Designing a nanobody against a Streptomyces acetyltransferase

A valine near the N terminus of this Streptomyces acetyltransferase is the site's most distinctive residue: it offers a binder both its strand backbone for hydrogen bonding and its side chain for packing. All structures and binding outcomes described here are computed predictions, and none comes from an assay.

Target sequence: MEVRVGYPKIRRITAGDTLRILCGDEALTHRVSAVKEYDSFTALLDAEDPAAIGGMDMTRDELVAAIREIYPPEKEALGVFALHLAPTRAVG

Starting nanobody: QVQLQESGGGLVQPGGSLRLSCAASGTISSIPGLGWYRQAPGKERELVASILFNFFLDYAESVEGRFTISRDNVKNTLYLQMNSLKPEDTAMYYCRDFFYGSWGQGTQVTVSS

The predicted pose of the binder on its target:
Amino acid sequence: MEVRVGYPKIRRITAGDTLRILCGDEALTHRVSAVKEYDSFTALLDAEDPAAIGGMDMTRDELVAAIREIYPPEKEALGVFALHLAPTRAVG
Amino acid sequence: QVQLQESGGGLVQPGGSLRLSCAASGTISSIPGLGWYRQAPGKERELVASILFNFFLDYAESVEGRFTISRDNVKNTLYLQMNSLKPEDTAMYYCRDFFYGSWGQGTQVTVSS
């Protein structure tokens, strides 16, 4: 899963789209299986599987604090998008 | 708690590419959030790109689609791939640990015809 704020380019992403994800020296293609929009990061954290988000060794409060260091309220107000991804075979 | 050192800056023509690296002296996988900032002469330091774990990504609107942040926990390195460089990208680039507030020393990027 990848989480982004709702800039115009992000808001145009739909299920079935493909994304190239940079993993070290390789670009891997992933298919968007779902796009879920939330009003806030806390709403996303309430709805999404903790294992899909990462930070399994952190409390919810610590994770929220880390998010707040990166995303000021102005960015959160754009909307919070969970991009659910399915890996595809390399090279297409 | 982590020492950060940037490299990969240089002089490049408009339209060119550079890849910045930020080497960490501890395990970078233990730092929840990392990012790249830049500061041009006479301007305030601004956030360019940030990553929390490998899932929460953000980019300044001026670099969206041109720059890619990534991290490699095996190499203990944070990266910024910069493509389609413009003169306005000229700045000192710093990596930052958002959790402990550590900064690197910076690496200069100059885009000039």
């Amino acid at each position: 899963m990848e989480v982004r704020v709702g800039y115009p380019k992000i808001r145009r992403i739909t299920a079935g789209d493909t994304l190239r994800i940079l993993c070290g020296d390789e670009a891997l293609t992933h298919r968007v299986s779902a796009v879920k929009e939330y009003d806030s990061f806390t709403a996303l954290l309430d709805a999404e599987d903790p294992a899909a988000i990462g930070g399994m060794d952190m409390t919810r409060d610590e994770l929220v604090a880390a998010i707040r260091e990166i995303y000021p309220p102005e960015k959160e107000a754009l909307g919070v998008f969970a991009l659910h991804l399915a890996p595809t075979r390399a090279v297409g | 708690q982590v020492q950060l050192q940037e490299s990969g800056g240089g002089l490049v023509q408009p339209g060119g590419s550079l890849r910045l690296s930020c080497a960490a002296s501890g395990t970078i996988s233990s730092i929840p959030g990392l990012g790249w900032y830049r500061q041009a002469p006479g301007k305030e330091r601004e956030l360019v790109a940030s990553i929390l774990f490998n899932f929460f990504l953000d980019y300044a609107e001026s670099v969206e689609g041109r720059f890619t942040i990534s991290r490699d926990n095996v190499k203990n390195t944070l990266y910024l791939q910069m493509n389609s460089l413009k003169p306005e990208d000229t700045a000192m680039y710093y990596c930052r640990d958002f959790f402990y507030g550590s900064w690197g020393q910076g690496t200069q990027v100059t885009v000039s015809s």

Numbering is sequential along each chain and follows no antibody scheme. The valine is target V3, which pairs with the backbone of F55 and L57 in the binder's CDR2 loop. Binder L52, F53 and F56 cover a largely nonpolar surface that includes target F41, L63, A66, I67 and I70, while F98 and F99 reach in from CDR3. Binder R19, D58 and E64 form salt bridges with target D25, K75 and R4, respectively. Each variant is made from the running best, initially this starting design.

1. Under F56->L, in CDR2, predicted binding to the target is worse. The phenylalanine lies against target V3, F41, I53, I67 and Y71, whereas the leucine variant cannot be placed reliably, leaving no new contacts to inspect. Leucine is also hydrophobic, so its short, forked shape may be what suits this pocket poorly. The binder keeps F56.

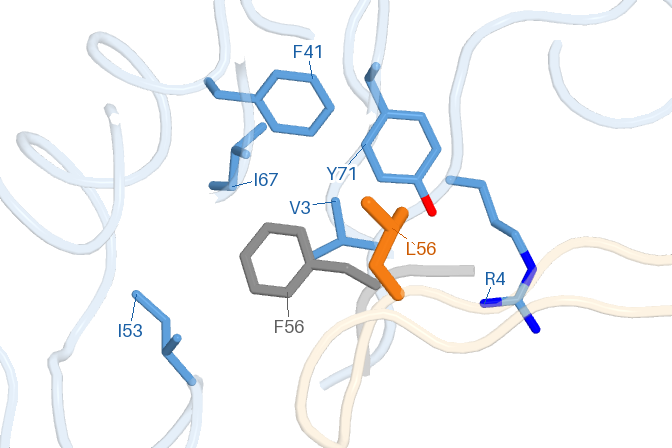
Binder F56->L is shown near target V3, F41, I53, I67 and Y71, with the old side chain gray, the new one orange and target residues blue. Here and below, any dashes link polar atoms that lie close in one sampled model; the text goes by what most predictions agree on, which may be fewer bonds.

2. Relative to the running best, F55->I in CDR2 is predicted to favor complex formation. The backbone hydrogen bond with target V3 and the contact with target I53 persist, while the side chain trades target G54 for M1. Isoleucine branches at its beta carbon and favors extended backbones, which may suit a residue that pairs with a strand. The replacement is carried forward.

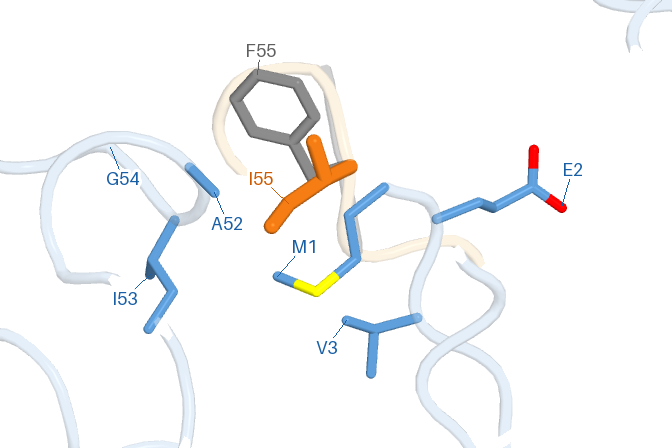
Binder F55->I is shown near target M1, V3, I53 and G54.

3. As far as predicted binding goes, D58->R in CDR2 is detrimental. The aspartate forms a hydrogen bond with target Y7 and a salt bridge with target K75. Arginine loses these, although it adds contact with target I70 and P72 and a hydrogen bond to the I70 backbone. Its positive charge now sits close to that of target K75, and repulsion plausibly outweighs the gains. The replacement is dropped.

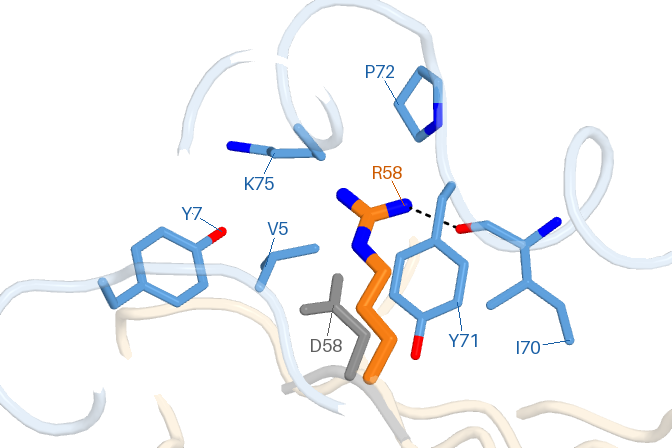
Binder D58->R is shown near target Y7, I70, Y71, P72 and K75.

4. Under P32->K, in CDR1, predicted binding is essentially unaffected. In the running best, the proline has no consistent contact with the target. Lysine reaches target M58 and forms a salt bridge with target D57. An exposed ion pair may only just repay the cost of shedding water and ordering a flexible side chain. The binder keeps P32.

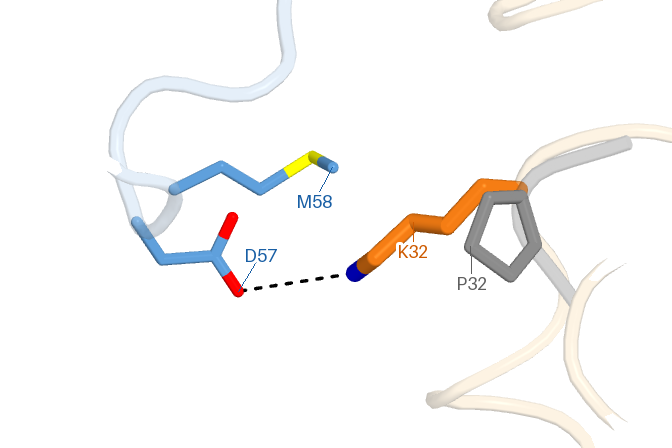
Binder P32->K is shown near target D57 and M58.

5. Relative to the running best, L57->T in CDR2 is predicted to disfavor complex formation. Threonine preserves the backbone hydrogen bonds to target V3 and Y71, and a new backbone hydrogen bond links binder Y59 to target K75. What disappears is leucine's packing against target E2. This suggests that the side chain matters even where the backbone supplies the hydrogen bonds. Binder L57 stays.

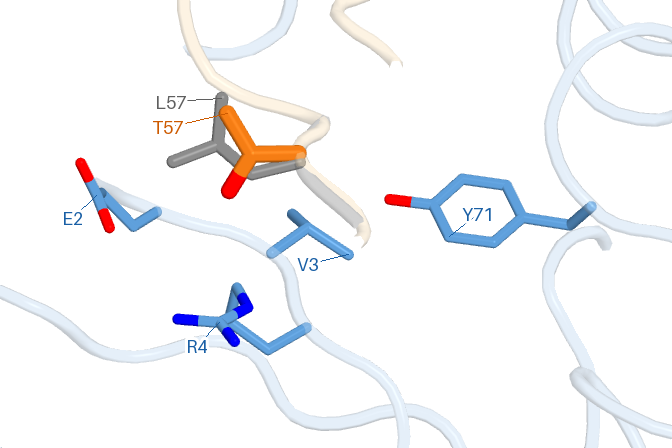
Binder L57->T is shown near target E2, V3, R4 and Y71.

6. As far as predicted binding goes, D58->L is beneficial. Leucine gives up the hydrogen bond to target Y7 and the salt bridge with target K75, but still rests against Y71 and K75 and adds target V5 and I70. Framework residue E64 of the binder also gains contact with target Y7. These surroundings are largely nonpolar, including the lysine's hydrocarbon stem, so a modest hydrophobic group may be worth more here than a matched charge. This variant becomes the running best.

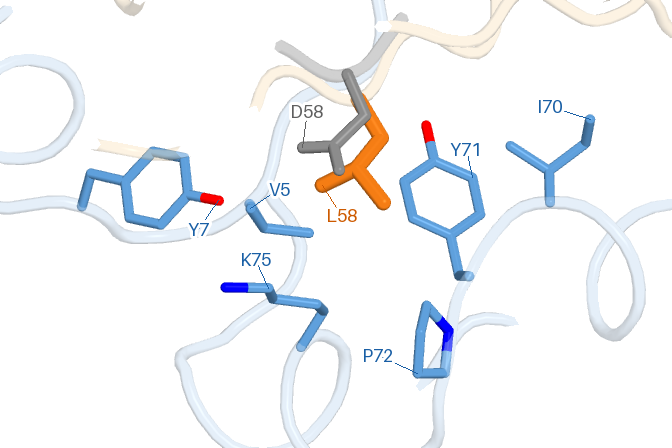
Binder D58->L is shown near target V5, Y7, I70, Y71 and K75.

7. Under L52->I, in CDR2, computed binding is worse. Both isomers touch A66, I67 and I70 on a target helix, and the variant even gains a salt bridge between binder R96 and target E69. The contacts therefore do not explain the result, though moving the branch toward the backbone might subtly spoil the fit. The binder keeps L52.

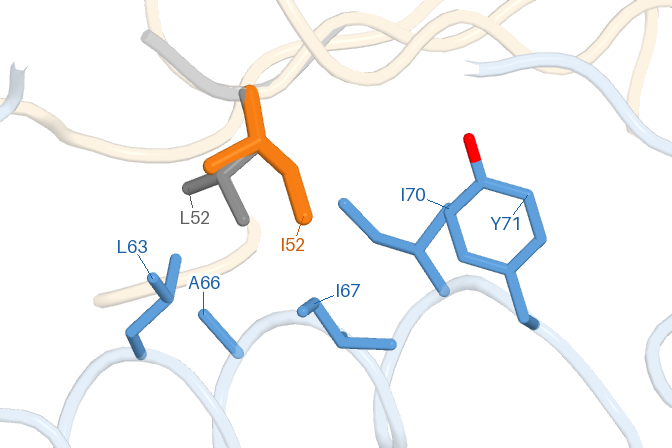
Binder L52->I is shown near target A66, I67 and I70.

8. Relative to the running best, N54->D in CDR2 is predicted to leave complex formation about the same. Neither side chain engages the target consistently, so the added charge probably faces solvent. A backbone hydrogen bond appears between binder E61 and target Y7 without evident benefit, and the replacement is not kept.

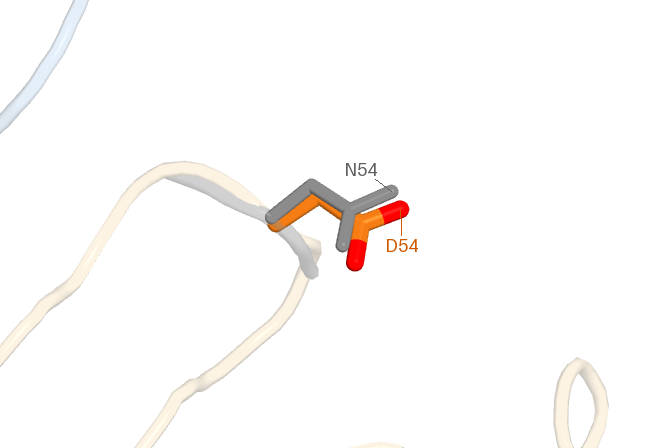
Binder N54->D is shown, with no target residue close enough to be drawn.

9. As far as modelled binding goes, S30->R in CDR1 is neutral. Serine makes no lasting target contact, and neither does the much longer arginine, which suggests that the position lies outside the interface. Elsewhere, binder R19 gains a hydrogen bond to the backbone of target G24. The running best is unchanged.

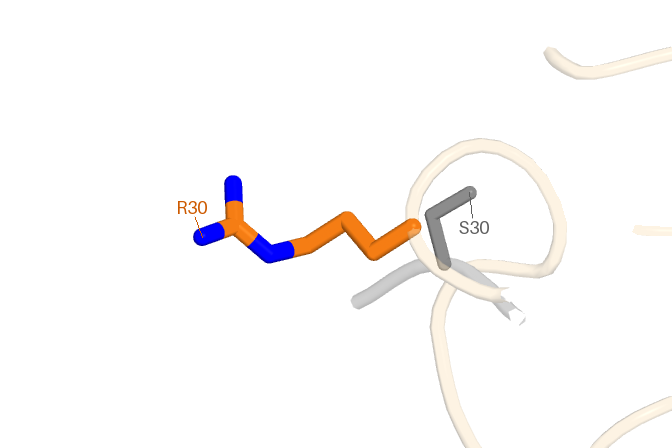
Binder S30->R is shown, with no target residue near enough to appear.

10. Under F98->T, in CDR3, predicted binding is about the same. The ring lies against target E69 and I70, which threonine only grazes. Meanwhile, binder L57 gains contact with target R4, and binder D72 with target G24. Either the ring contributes little or these gains offset its loss. The binder keeps F98.

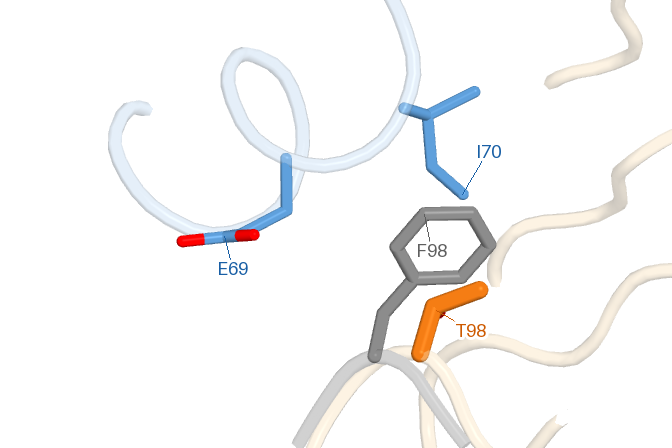
Binder F98->T is shown near target E69 and I70.

11. Relative to the running best, F56->M is predicted to favor complex formation. Methionine retains contact with target V3, F41, I67 and Y71, but not with L44 and I53, which the ring touches in the running best. Binder F53 now reaches target I53 and binder L57 reaches target R4, while the salt bridge from binder R19 to target D25 is lost. Unbranched and flexible, methionine may fit the pocket in a way that leucine and phenylalanine cannot, letting its neighbors settle. The replacement is carried forward.

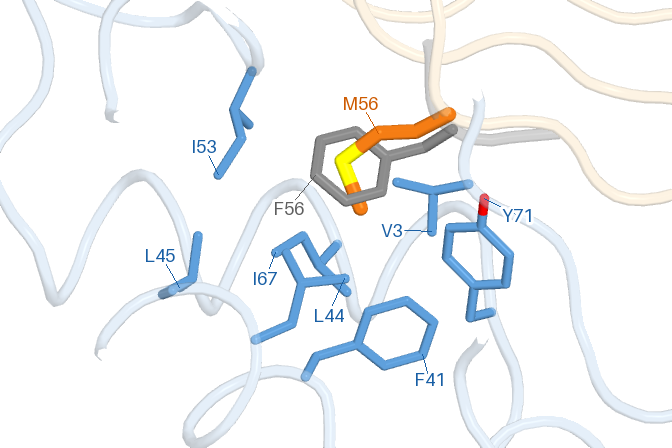
Binder F56->M is shown near target V3, F41, L44, I53, I67 and Y71.

12. As far as predicted binding goes, L52->K is strongly detrimental. Leucine covers target A66, I67 and I70, and with lysine no dependable bound arrangement emerges. The likely cause is the cost of burying a charge against the nonpolar face of a helix. Binder L52 stays.

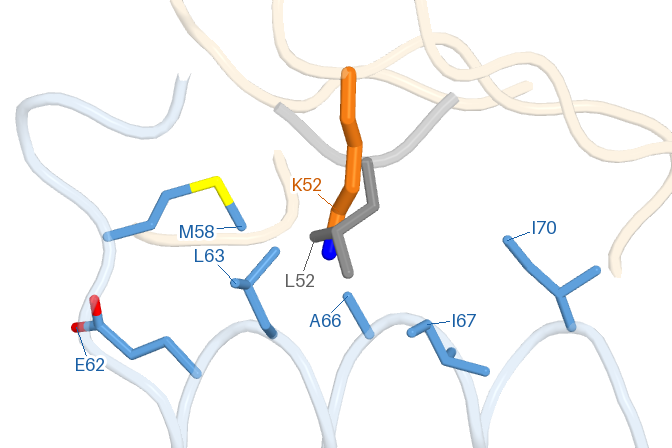
Binder L52->K is shown near target L63, A66, I67 and I70.

13. Under L58->W, predicted binding is far worse. Leucine fits among target V5, I70, Y71 and K75, while the tryptophan variant's placement is too uncertain to assign contacts. The rigid indole is probably too large, and bulk may also have counted against arginine here. The binder keeps L58.

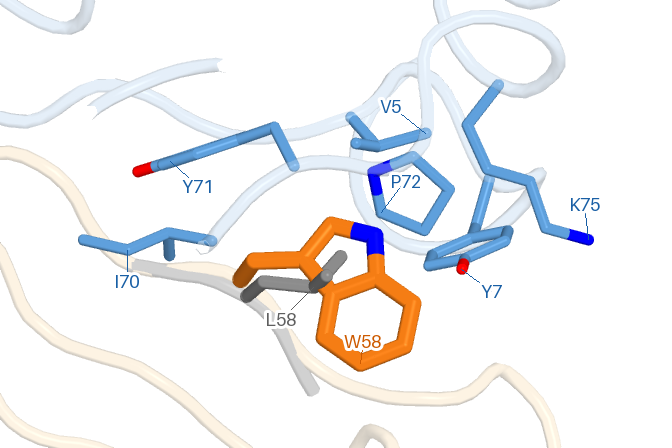
Binder L58->W is shown near target V5, I70, Y71 and K75.

14. Relative to the running best, F53->S in CDR2 is predicted to strongly disfavor complex formation. The ring spreads over target I53, G54, G55, M58 and L63, a surface that serine merely brushes. Binder L52, M56 and L58 also lose their respective contacts with target I67, Y71 and K75, and a new salt bridge from binder R96 to target E69 does not compensate. Glycines leave their backbone accessible to a flat ring, and this packing may steady the whole binder loop. Binder F53 stays.

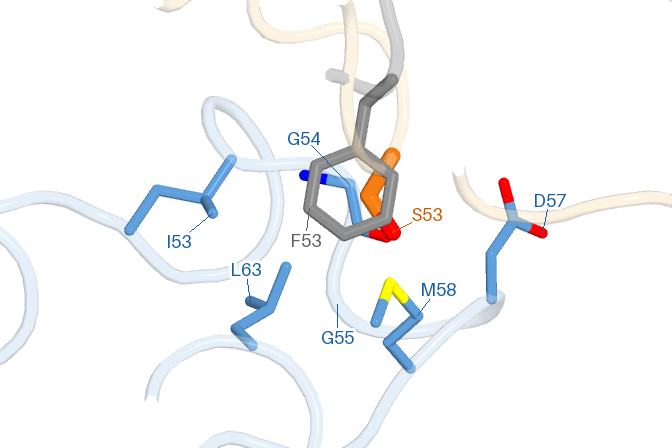
Binder F53->S is shown near target I53, G54, G55, M58 and L63.

15. As far as computed binding goes, L57->S is highly detrimental. Leucine lies along target E2 and R4 while its backbone bonds to target V3 and Y71. Serine makes only marginal contact and no longer holds those hydrogen bonds. Binder L52 also loses target A66, and binder F53 loses target I53. As with threonine, a small polar side chain seems to give too little support, here to the point of loosening the strand pairing. The replacement is dropped.

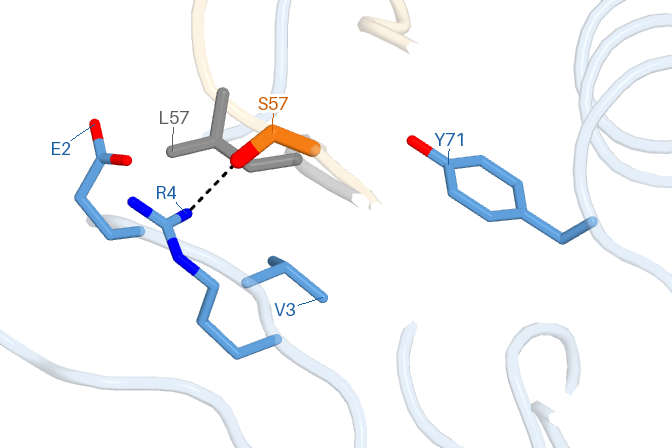
Binder L57->S is shown near target E2, V3, R4 and Y71.

16. Under L57->D, predicted binding is far worse. The variant has no reliable placement to compare with leucine's packing and backbone bonds. Like threonine and serine, aspartate lacks leucine's nonpolar reach, which is the likely common problem, and its charge may also repel target E2. The binder keeps L57.

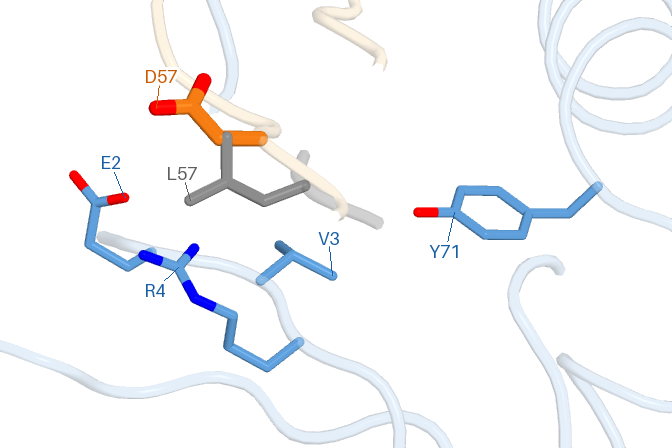
Binder L57->D is shown near target E2, V3, R4 and Y71.

The overall best design carries F55->I, D58->L and F56->M. It is predicted to bind far better than the starting nanobody, with moderate confidence in the modelled interface.

Final sequence: QVQLQESGGGLVQPGGSLRLSCAASGTISSIPGLGWYRQAPGKERELVASILFNIMLLYAESVEGRFTISRDNVKNTLYLQMNSLKPEDTAMYYCRDFFYGSWGQGTQVTVSS

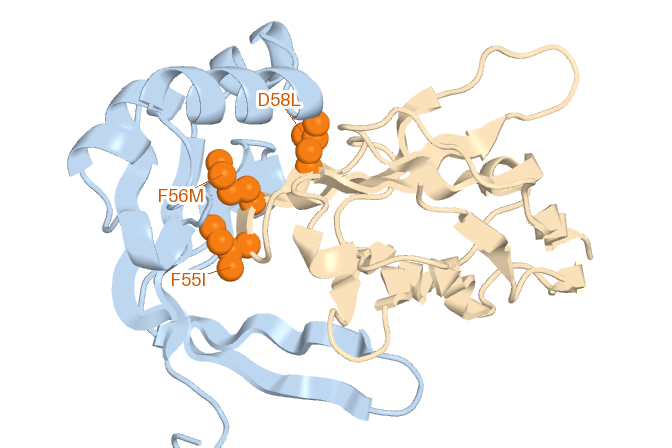
The whole final complex is shown with the target pale blue, the binder pale orange and the replaced side chains I55, M56 and L58 as orange spheres.

Against this target, the predictions favor a hydrophobic CDR2 whose backbone pairs with target V3 through binder positions 55 and 57. In the binder, they favor leucine at 52 against the helix, an aromatic ring at 53 over the glycine loop, beta-branched isoleucine at 55, flexible methionine in the pocket at 56, and leucines at 57 and 58. The replacements tried at binder positions 30, 32, 54 and 98 make little predicted difference.

The predictions disfavor lysine at binder position 52, small polar residues at 53 or 57, and arginine or tryptophan at 58. Hydrophobicity alone does not suffice, since isoleucine at 52 and leucine at 56 also fall short. Across these variants, predicted binding gains more from well-shaped nonpolar side chains than from added salt bridges.